# Reading a nanobody interface on 6-carboxy-5,6,7,8-tetrahydropterin synthase

The starting design is a 112-residue nanobody that sits against a helix, the following loop and the C-terminal stretch of its target, 6-carboxy-5,6,7,8-tetrahydropterin synthase from Jeotgalicoccus. All structures and outcomes here are computed, and none has been tested at the bench.

Target sequence: MNINDVKPPAEFKYFEEQVTIHKHFSFICDNRIFFSNTAFKDLKNHHYSFSIEISSPVNALGLATDFHLIDKIYDEEIGIKLDNCLLNETLPEMNTTAENISYWLFEELSARLPENDVLLKVTLYENPRQGVTITKQMTLHKFT

Starting design: EVQLVESGGGLVQAGGSLRLSCVASGIILELYKIAWYRQPPGNERDWVATIYRDTTRYADSVKGRFTVSRDNAKNTLYLQMNSLEPEDTATYYCWDVWEMIWGQGTLVTVSS

A model of the two together, with the target as the first chain:
Amino acid sequence: MNINDVKPPAEFKYFEEQVTIHKHFSFICDNRIFFSNTAFKDLKNHHYSFSIEISSPVNALGLATDFHLIDKIYDEEIGIKLDNCLLNETLPEMNTTAENISYWLFEELSARLPENDVLLKVTLYENPRQGVTITKQMTLHKFT
Amino acid sequence: EVQLVESGGGLVQAGGSLRLSCVASGIILELYKIAWYRQPPGNERDWVATIYRDTTRYADSVKGRFTVSRDNAKNTLYLQMNSLEPEDTATYYCWDVWEMIWGQGTLVTVSS
């Protein structure tokens, strides 16, 4: 059998549960990070990457949320504030640490993802060896 | 136990206004992503609007006519519906996106 001979199945639905889908993104930016009112470090043309995990229902065709829709949300609404930007200028007034950027990513994605999807976690890598994770559970305790 | 209870539905003439309420217990609405859906008679549920923190989003069919708001002290979500059309006739539900919990719904009928 050649791949070109493959026909649609008689039944598309096989799995009727949630799946966790994953996406990975990267951006290059400038960023000043403060350790006190007088101590800071400057990151120039610095590479960040992050991954997200989304709980998504599988539809009647056997598909979870389209990865291209997630790419579009990032490209149009989130990455425009990150890639080739000075983070201190484009992000909220805060110390632009990996911790705060991770939380910001979580909030922005949660606000914009499709209504059937649940953002479970964001992991931001400051470099290949170091990262910070924000989970949905952590955001439910901001009042303590 | 998480519960969502909608109210404020009724019969209204086309061009009229109505305000729906969704009272929550078992969660703090400010921390959760909550949506309004509607189910027209004999049809599937359609997304209407979503609120998360201070961000609101609306379906194109209701933009400019419907407004979502939240009263944190009362743990209550509102849907203000203006310029109602017969096509807005449906049972309206609030939906907790993260807990996957529906309310019981409140019926809105818009007469021509």
């Amino acid at each position: 059998m050649n791949i070109n001979d493959v026909k649609p199945p008689a039944e598309f639905k096989y799995f009727e549960e949630q799946v966790t889908i994953h996406k990975h993104f990267s951006f290059i930016c400038d960023n000043r990070i403060f350790f006190s009112n007088t101590a800071f470090k400057d990151l120039k043309n610095h590479h960040y990457s992050f991954s997200i995990e989304i709980s998504s229902p599988v539809n009647a065709l056997g598909l979870a949320t389209d990865f291209h829709l997630i790419d579009k949300i990032y490209d149009e609404e989130i990455g425009i504030k990150l890639d080739n930007c000075l983070l201190n200028e484009t992000l909220p007034e805060m110390n632009t640490t990996a911790e705060n950027i991770s939380y910001w990513l979580f909030e922005e994605l949660s606000a914009r993802l499709p209504e059937n999807d649940v953002l479970l976690k964001v992991t931001l890598y400051e470099n290949p060896r170091q990262g910070v994770t924000i989970t949905k559970q952590m955001t439910l305790h901001k009042f303590t | 136990e998480v519960q969502l209870v909608e109210s404020g539905g009724g019969l209204v003439q086309a061009g009229g206004s109505l305000r729906l309420s969704c009272v929550a217990s078992g969660i703090i609405l400010e921390l959760y992503k909550i949506a309004w859906y509607r189910q027209p008679p004999g049809n599937e549920r359609d997304w209407v609007a979503t609120i998360y923190r201070d961000t609101t989003r609306y379906a194109d069919s209701v933009k400019g006519r419907f407004t979502v708001s939240r009263d944190n002290a009362k743990n209550t979500l509102y849907l203000q519906m203006n310029s109602l059309e017969p096509e807005d006739t449906a049972t309206y539900y609030c939906w907790d996106v993260w807990e996957m919990i529906w309310g019981q719904g409140t019926l809105v009928t818009v007469s021509s």

Numbering is sequential along each chain, with no antibody scheme. Target residues are always labelled as such, and the rest belong to the binder.

Of the three binding loops, CDR2 covers the helix: Tyr52 lies across target Glu107, Ser110 and Ala111, while Arg53 forms a salt bridge with that glutamate. Thr50 and framework Trp47 meet target Glu115 in the loop. In CDR1, Lys33 hydrogen-bonds to the target backbone, and Leu31 and Tyr32 join Trp98 of CDR3 around target Leu140.

Each mutant is compared with the parent, the best design so far.

## CDR1 and CDR2 along the helix and loop

Ile28Pro + Arg53Asn comes out far behind in the prediction. Ile28 has no steady partner, but Arg53 pairs with target Glu107, and a short, neutral asparagine cannot form that salt bridge. Proline may also distort CDR1. The mutant cannot be placed reliably, so both explanations are inferences.

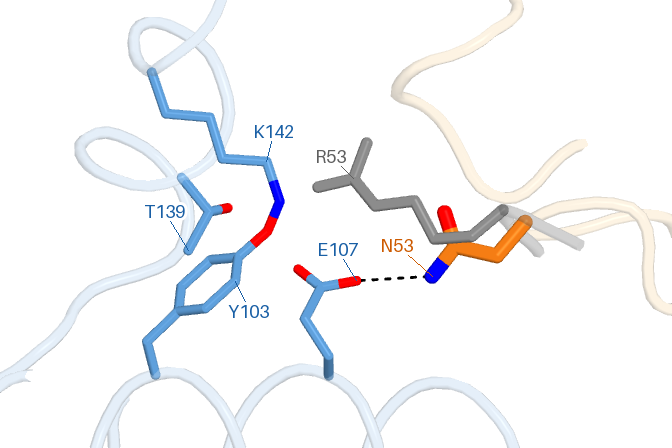
Arg53Asn is shown with the old side chain gray, the new one orange, and target Tyr103, Glu107, Thr139 and Lys142 blue. In every panel, a dashed line is a polar contact in that particular model; some don't hold up in repeat predictions, and the text doesn't count them.

Tyr32Phe + Thr50Pro is expected to hurt badly. Phenylalanine retains the ring that rests on target Leu140, whereas proline removes the hydroxyl that Thr50 can offer its hydrogen-bond partner, target Glu115. Proline is the likelier culprit, though no dependable pose confirms it.

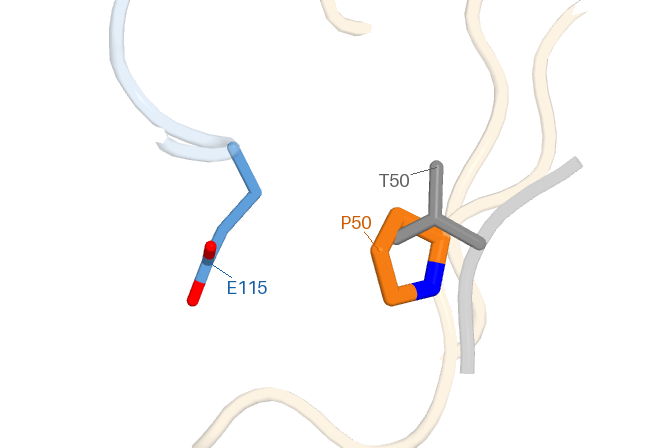
Thr50Pro appears beside target Glu115.

Ile28Asp + Thr50Pro comes out behind in the prediction, though less severely. The aspartate replaces a residue with no lasting contact, so suspicion again falls on the bond to target Glu115. The placement is uncertain, however, and Thr50Pro is not tested alone.

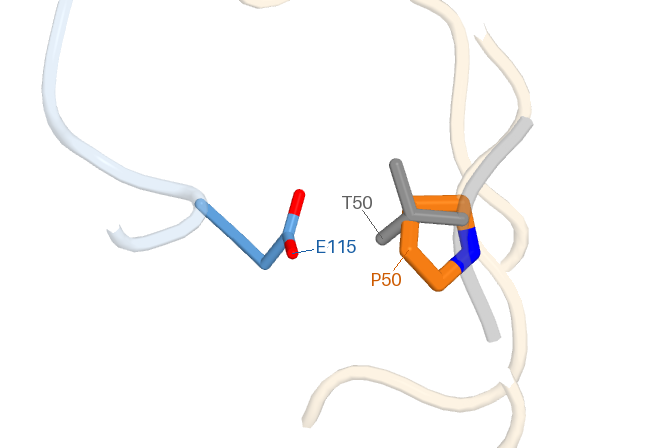
Thr50Pro in this mutant is drawn with target Glu115.

Tyr52Glu + Met100His falls far behind in the prediction. Tyr52 covers the helix and hydrogen-bonds to target Glu107, while Met100 only grazes target Gln18. No clear pose emerges, but trading a broad ring for an acid beside another acid plausibly costs packing and adds repulsion.

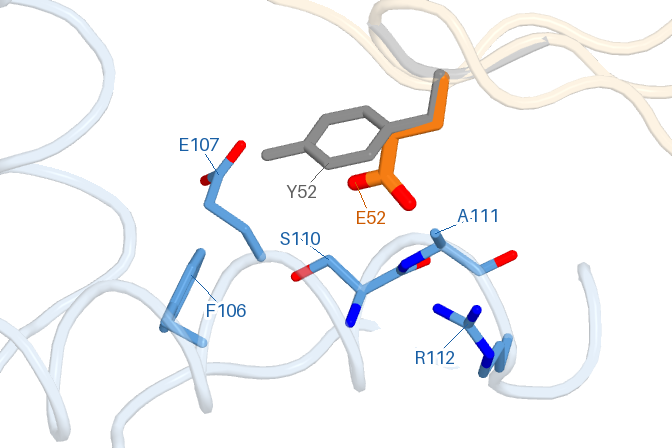
Tyr52Glu is laid onto the parent's pose near target Glu107, Ser110 and Ala111.

Thr50Tyr + Tyr52Arg is expected to hurt greatly. Arginine might seem a good partner for target Glu107, but its flexible chain may not cover the helix as the ring does. Tyrosine may meanwhile crowd target Glu115, where the small threonine fits. The new contacts are unresolved.

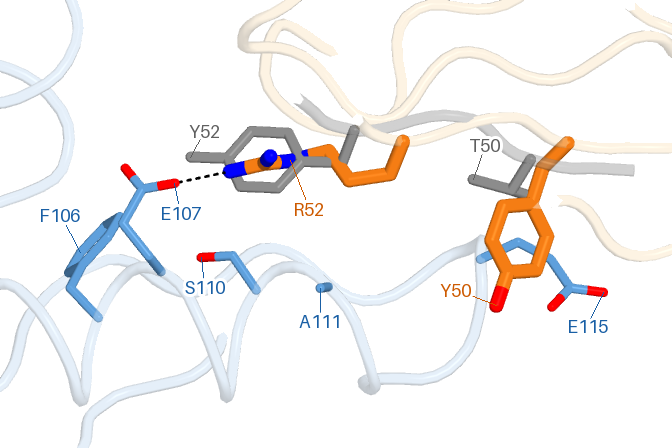
Tyr52Arg and Thr50Tyr appear with target Glu107, Ser110, Ala111 and Glu115.

The prediction puts Lys33Ile + Arg57Tyr far behind, with no settled position on the target. Arg57 merely brushes target Ala111, but Lys33 bonds to the backbone of target Ser110 and Leu113. Carbonyl oxygens at the end of a helix suit lysine's charged amine, and isoleucine's side chain has nothing to donate to them.

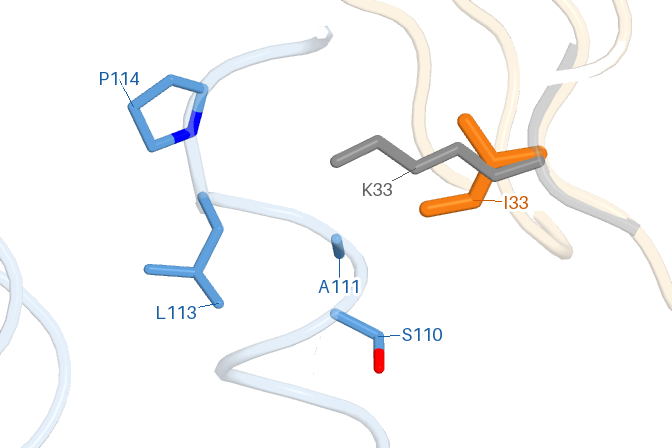
Lys33Ile is overlaid on the parent's pose beside target Ser110, Ala111, Leu113 and Pro114.

Leu31Gly + Arg53Asp also lands far behind in the prediction. Glycine deletes the side chain touching target Leu140, and aspartate reverses the charge facing target Glu107. Either could explain why no convincing complex forms in the model.

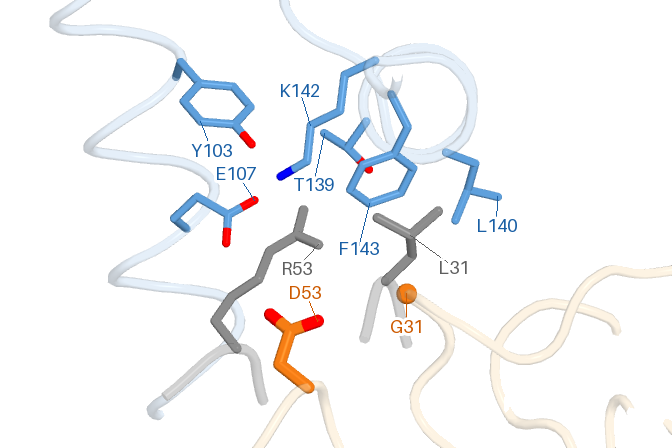
Arg53Asp and Leu31Gly are shown with target Tyr103, Glu107, Leu140 and Lys142.

Tyr32Phe + Tyr52Arg is expected to hurt severely, and its pose is unreliable. Position 32 keeps a ring for target Leu140, while position 52 again loses the one lying on the helix. A second setback with Tyr52Arg suggests that complementary charge does not make up for shape.

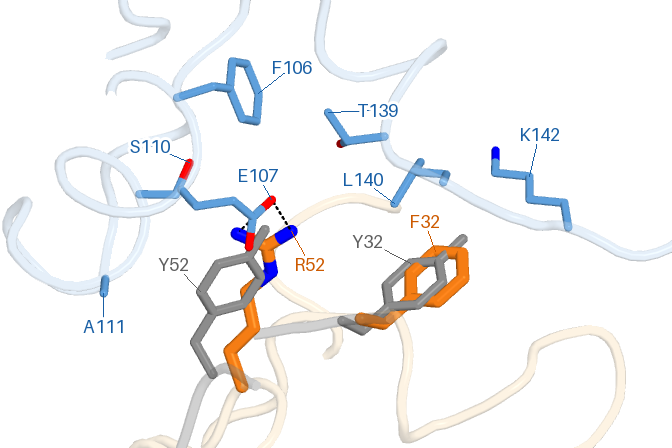
Tyr52Arg and Tyr32Phe appear with target Glu107, Ser110, Ala111 and Leu140.

Glu30Phe + Tyr52His trails far behind in the prediction. Glu30 has no consistent contact to lose, whereas histidine, smaller and more polar than tyrosine, may span target Glu107, Ser110 and Ala111 poorly. Without a trustworthy pose, harm from the added phenylalanine remains possible too.

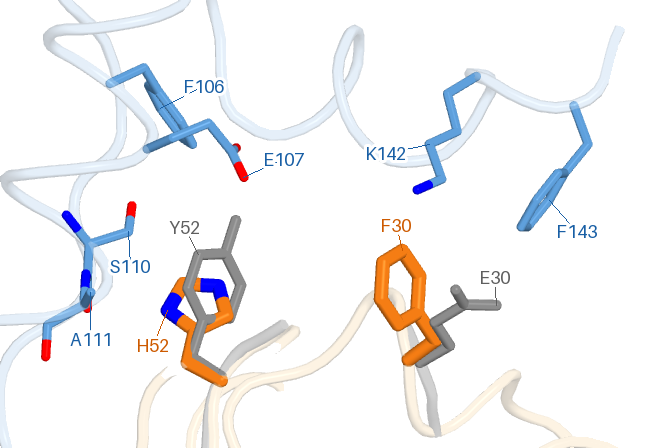
Tyr52His and Glu30Phe are laid onto the parent's pose near target Glu107, Ser110, Lys142 and Phe143.

Tyr52His + Arg53Tyr is likewise expected to hurt a great deal. Both original residues engage target Glu107, so the swaps shorten one partner and neutralize the other. The model cannot say where the replacements settle.

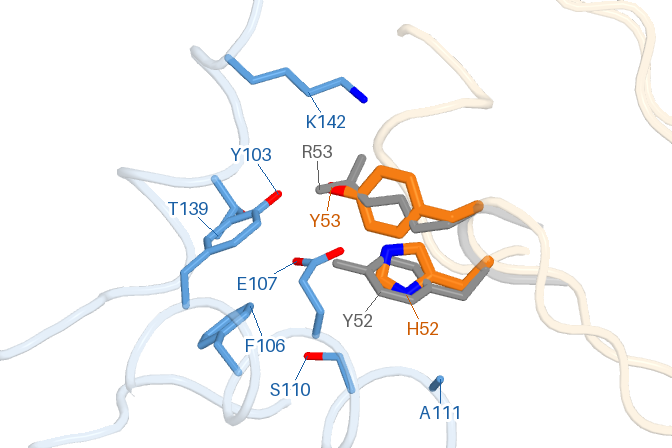
Tyr52His and Arg53Tyr are overlaid on the parent's pose with target Tyr103, Glu107, Ser110 and Thr139.

With Thr50Arg + Arg53Tyr, the design drops far behind in the prediction and has no well-defined pose. Arginine could in principle pair with target Glu115, but it may be too long for threonine's place, and tyrosine gives up the salt bridge to target Glu107.

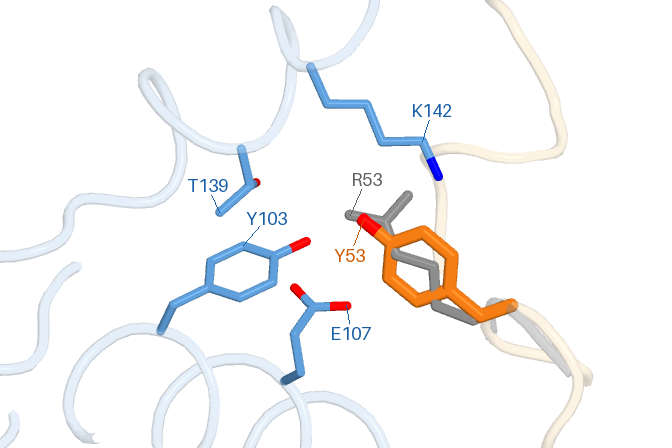
Arg53Tyr is laid onto the parent's pose beside target Tyr103, Glu107, Thr139 and Lys142.

Thr55Ser + Arg57Pro is expected to hurt heavily. Serine lacks the methyl group of Thr55, which leans on target Ala111, and Arg57 only skims the same alanine. These modest contacts hardly explain losing a reliable pose, so proline may be disturbing the CDR2 backbone.

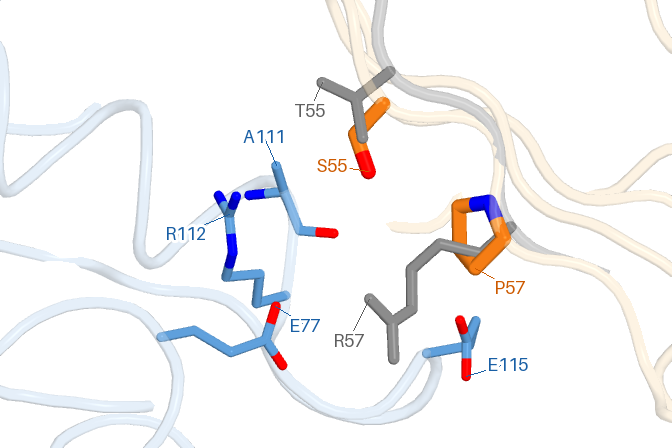
Arg57Pro and Thr55Ser appear with target Glu77, Ala111, Arg112 and Glu115.

## CDR3 and CDR1 between the loop and the tail

Val97Pro + Trp98Phe comes out ahead in the prediction and replaces the starting design as the parent. Pro97 rests against target Val118, which valine hardly reaches. Phe98 keeps tryptophan's contacts with target Val118, Lys136 and Leu140 and adds target Leu120, suggesting that a smaller ring suits this largely nonpolar patch, although the swaps cannot be separated.

The neighbours shift too. Leu31 gains a backbone hydrogen bond to target Lys136, Lys33 trades its bond to target Ser110 for one to target Pro114, and packing against target Glu115 passes from Thr50 to Lys33.

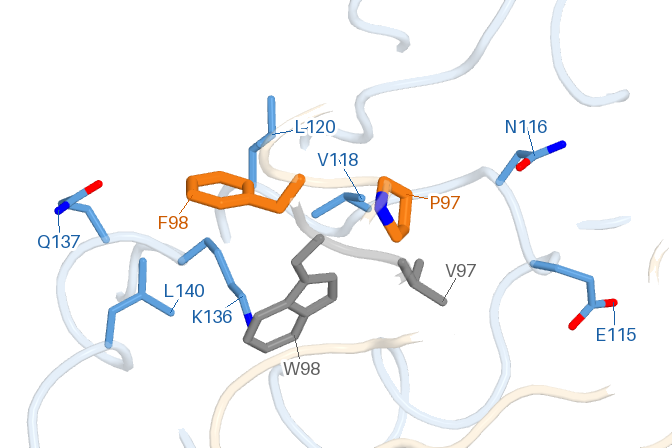
Trp98Phe and Val97Pro are shown with target Val118, Leu120, Lys136 and Leu140.

Tyr32His + Pro97Val is expected to help greatly, and it becomes the parent, carrying Phe98 forward. His32 touches target Leu140 as tyrosine does, and the restored Val97 now lies against target Glu115. Lys33 returns to target Ser110, Thr50 regains its packing, and Leu31 loses its backbone bond. Arg53 adds a hydrogen bond to the backbone of target Thr139.

Perhaps the smaller histidine lets the tail settle closer, or removing proline relaxes CDR3. Either way, a swap that arrives in a favorable pair, as Pro97 does, need not be worth keeping.

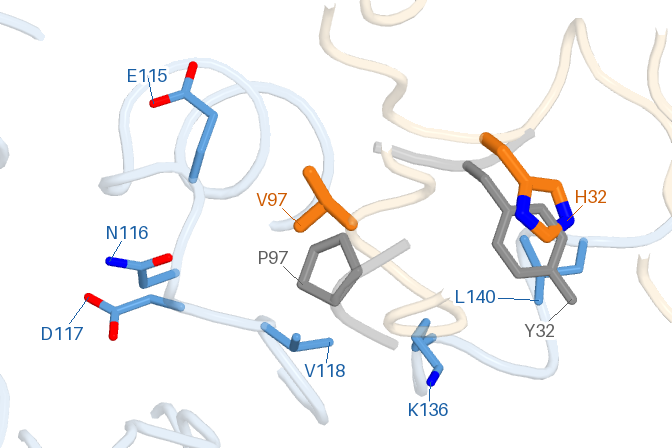
Pro97Val and Tyr32His appear with target Glu115, Val118, Lys136 and Leu140.

Leu31Phe + Val97Tyr comes out far behind this new parent in the prediction. Tyr97 hydrogen-bonds to the side chain and backbone of target Glu115, Tyr37 gains bonds to target Glu115 and Asn116, and Phe98 reaches target Phe106. However, where Leu31 now nestles against target Leu140, His141 and Lys142, Phe31 meets only target Phe143.

Also lost are the Glu30 salt bridge to target Lys142, the Lys33 bond to target Leu113 and the Thr50 packing on target Glu115. The larger rings seem to displace existing contacts, at a cost the new hydrogen bonds do not repay.

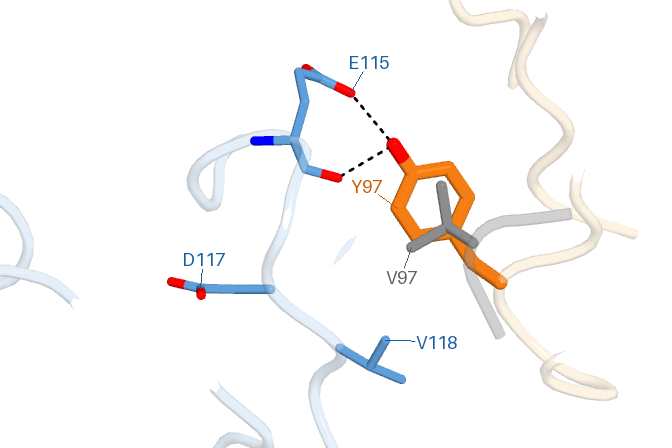
Val97Tyr is drawn beside target Glu115, Asp117 and Val118.

## Packing on the helix face and the tail

Tyr52Trp + Thr55Met is expected to hurt badly. Trp52 keeps the helix contacts, adds target Phe106 and bonds to the backbone of target Glu107, while Met55 still touches target Ala111. Arg53 gains packing on target Glu107 but loses its bond to target Thr139. The extra bulk may nudge CDR2 away from the tail, though the contacts do not fully explain so large a setback.

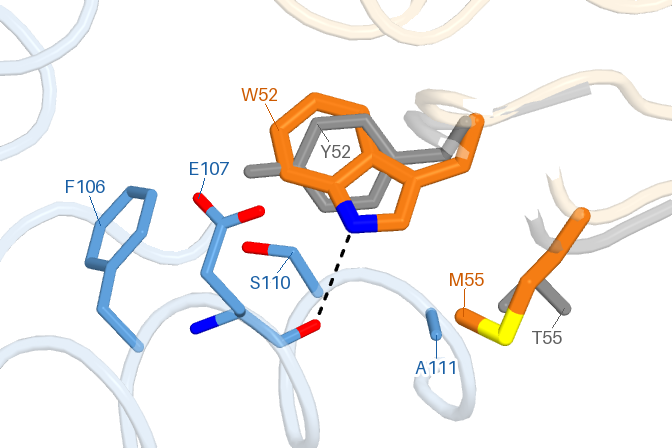
Tyr52Trp and Thr55Met appear with target Phe106, Glu107, Ser110 and Ala111.

Leu31Lys + Thr55Ser falls far behind in the prediction. Lys31 still touches target Leu140 and Lys142, but it loses target His141 and brings two positive charges close together. Ser55 scarcely reaches target Ala111, and Arg53 again loses its bond to target Thr139. Repulsion and looser packing probably both contribute.

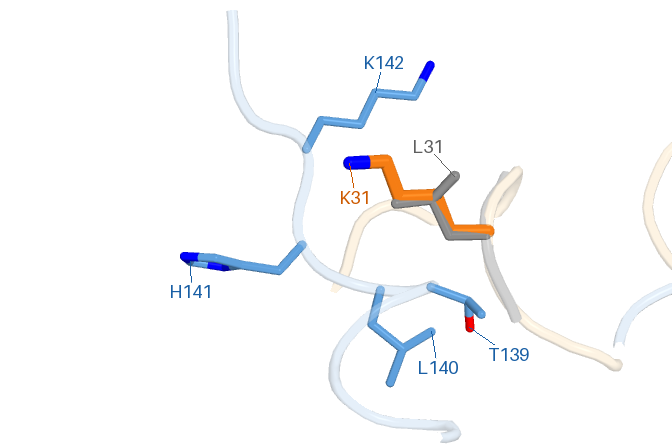
Leu31Lys is shown with target Thr139, Leu140, His141 and Lys142.

## The interface as a whole

The best design is the starting nanobody with Tyr32His + Trp98Phe. It comes out far ahead of the start in the prediction, and its interface is modelled with moderate confidence.

Final design: EVQLVESGGGLVQAGGSLRLSCVASGIILELHKIAWYRQPPGNERDWVATIYRDTTRYADSVKGRFTVSRDNAKNTLYLQMNSLEPEDTATYYCWDVFEMIWGQGTLVTVSS

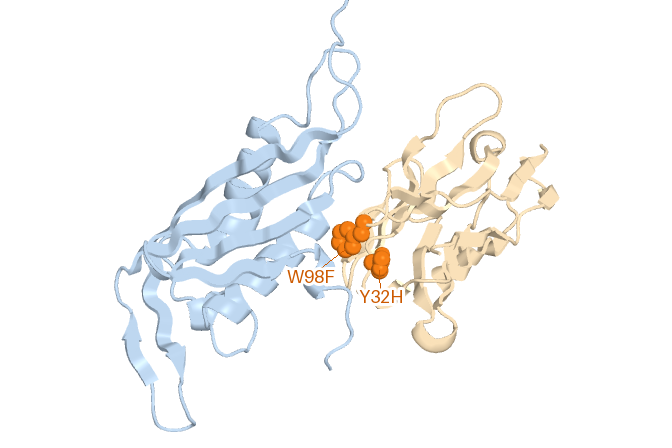
The whole final complex shows the target in pale blue, the binder in pale orange, and the changed side chains, His32 and Phe98, as orange spheres.

On the helix, the predictions favor tyrosine at 52, threonine at 55 against target Ala111, and a long, positive side chain at 53, where arginine links target Tyr103, Glu107 and Thr139. At the helix end, they favor a donor such as Lys33 for the target backbone. In the loop, target Glu115 takes hydrogen bonds from Trp47, Thr50 and Trp95 and a salt bridge from Arg57, with compact Val97 alongside.

Toward the tail, they favor moderately sized side chains around target Leu140, namely Leu31, His32 and Phe98, plus an acid at 30 for target Lys142.

They disfavor proline in CDR2, losing the charge at 33 or 53, a positive charge at 31, and extra bulk at 31, 50, 52, 55 or 97, even when it adds contacts. Because every swap comes in a pair, these preferences are inferences, best supported at positions 50, 52 and 53, where several different replacements all appear in mutants that come out behind.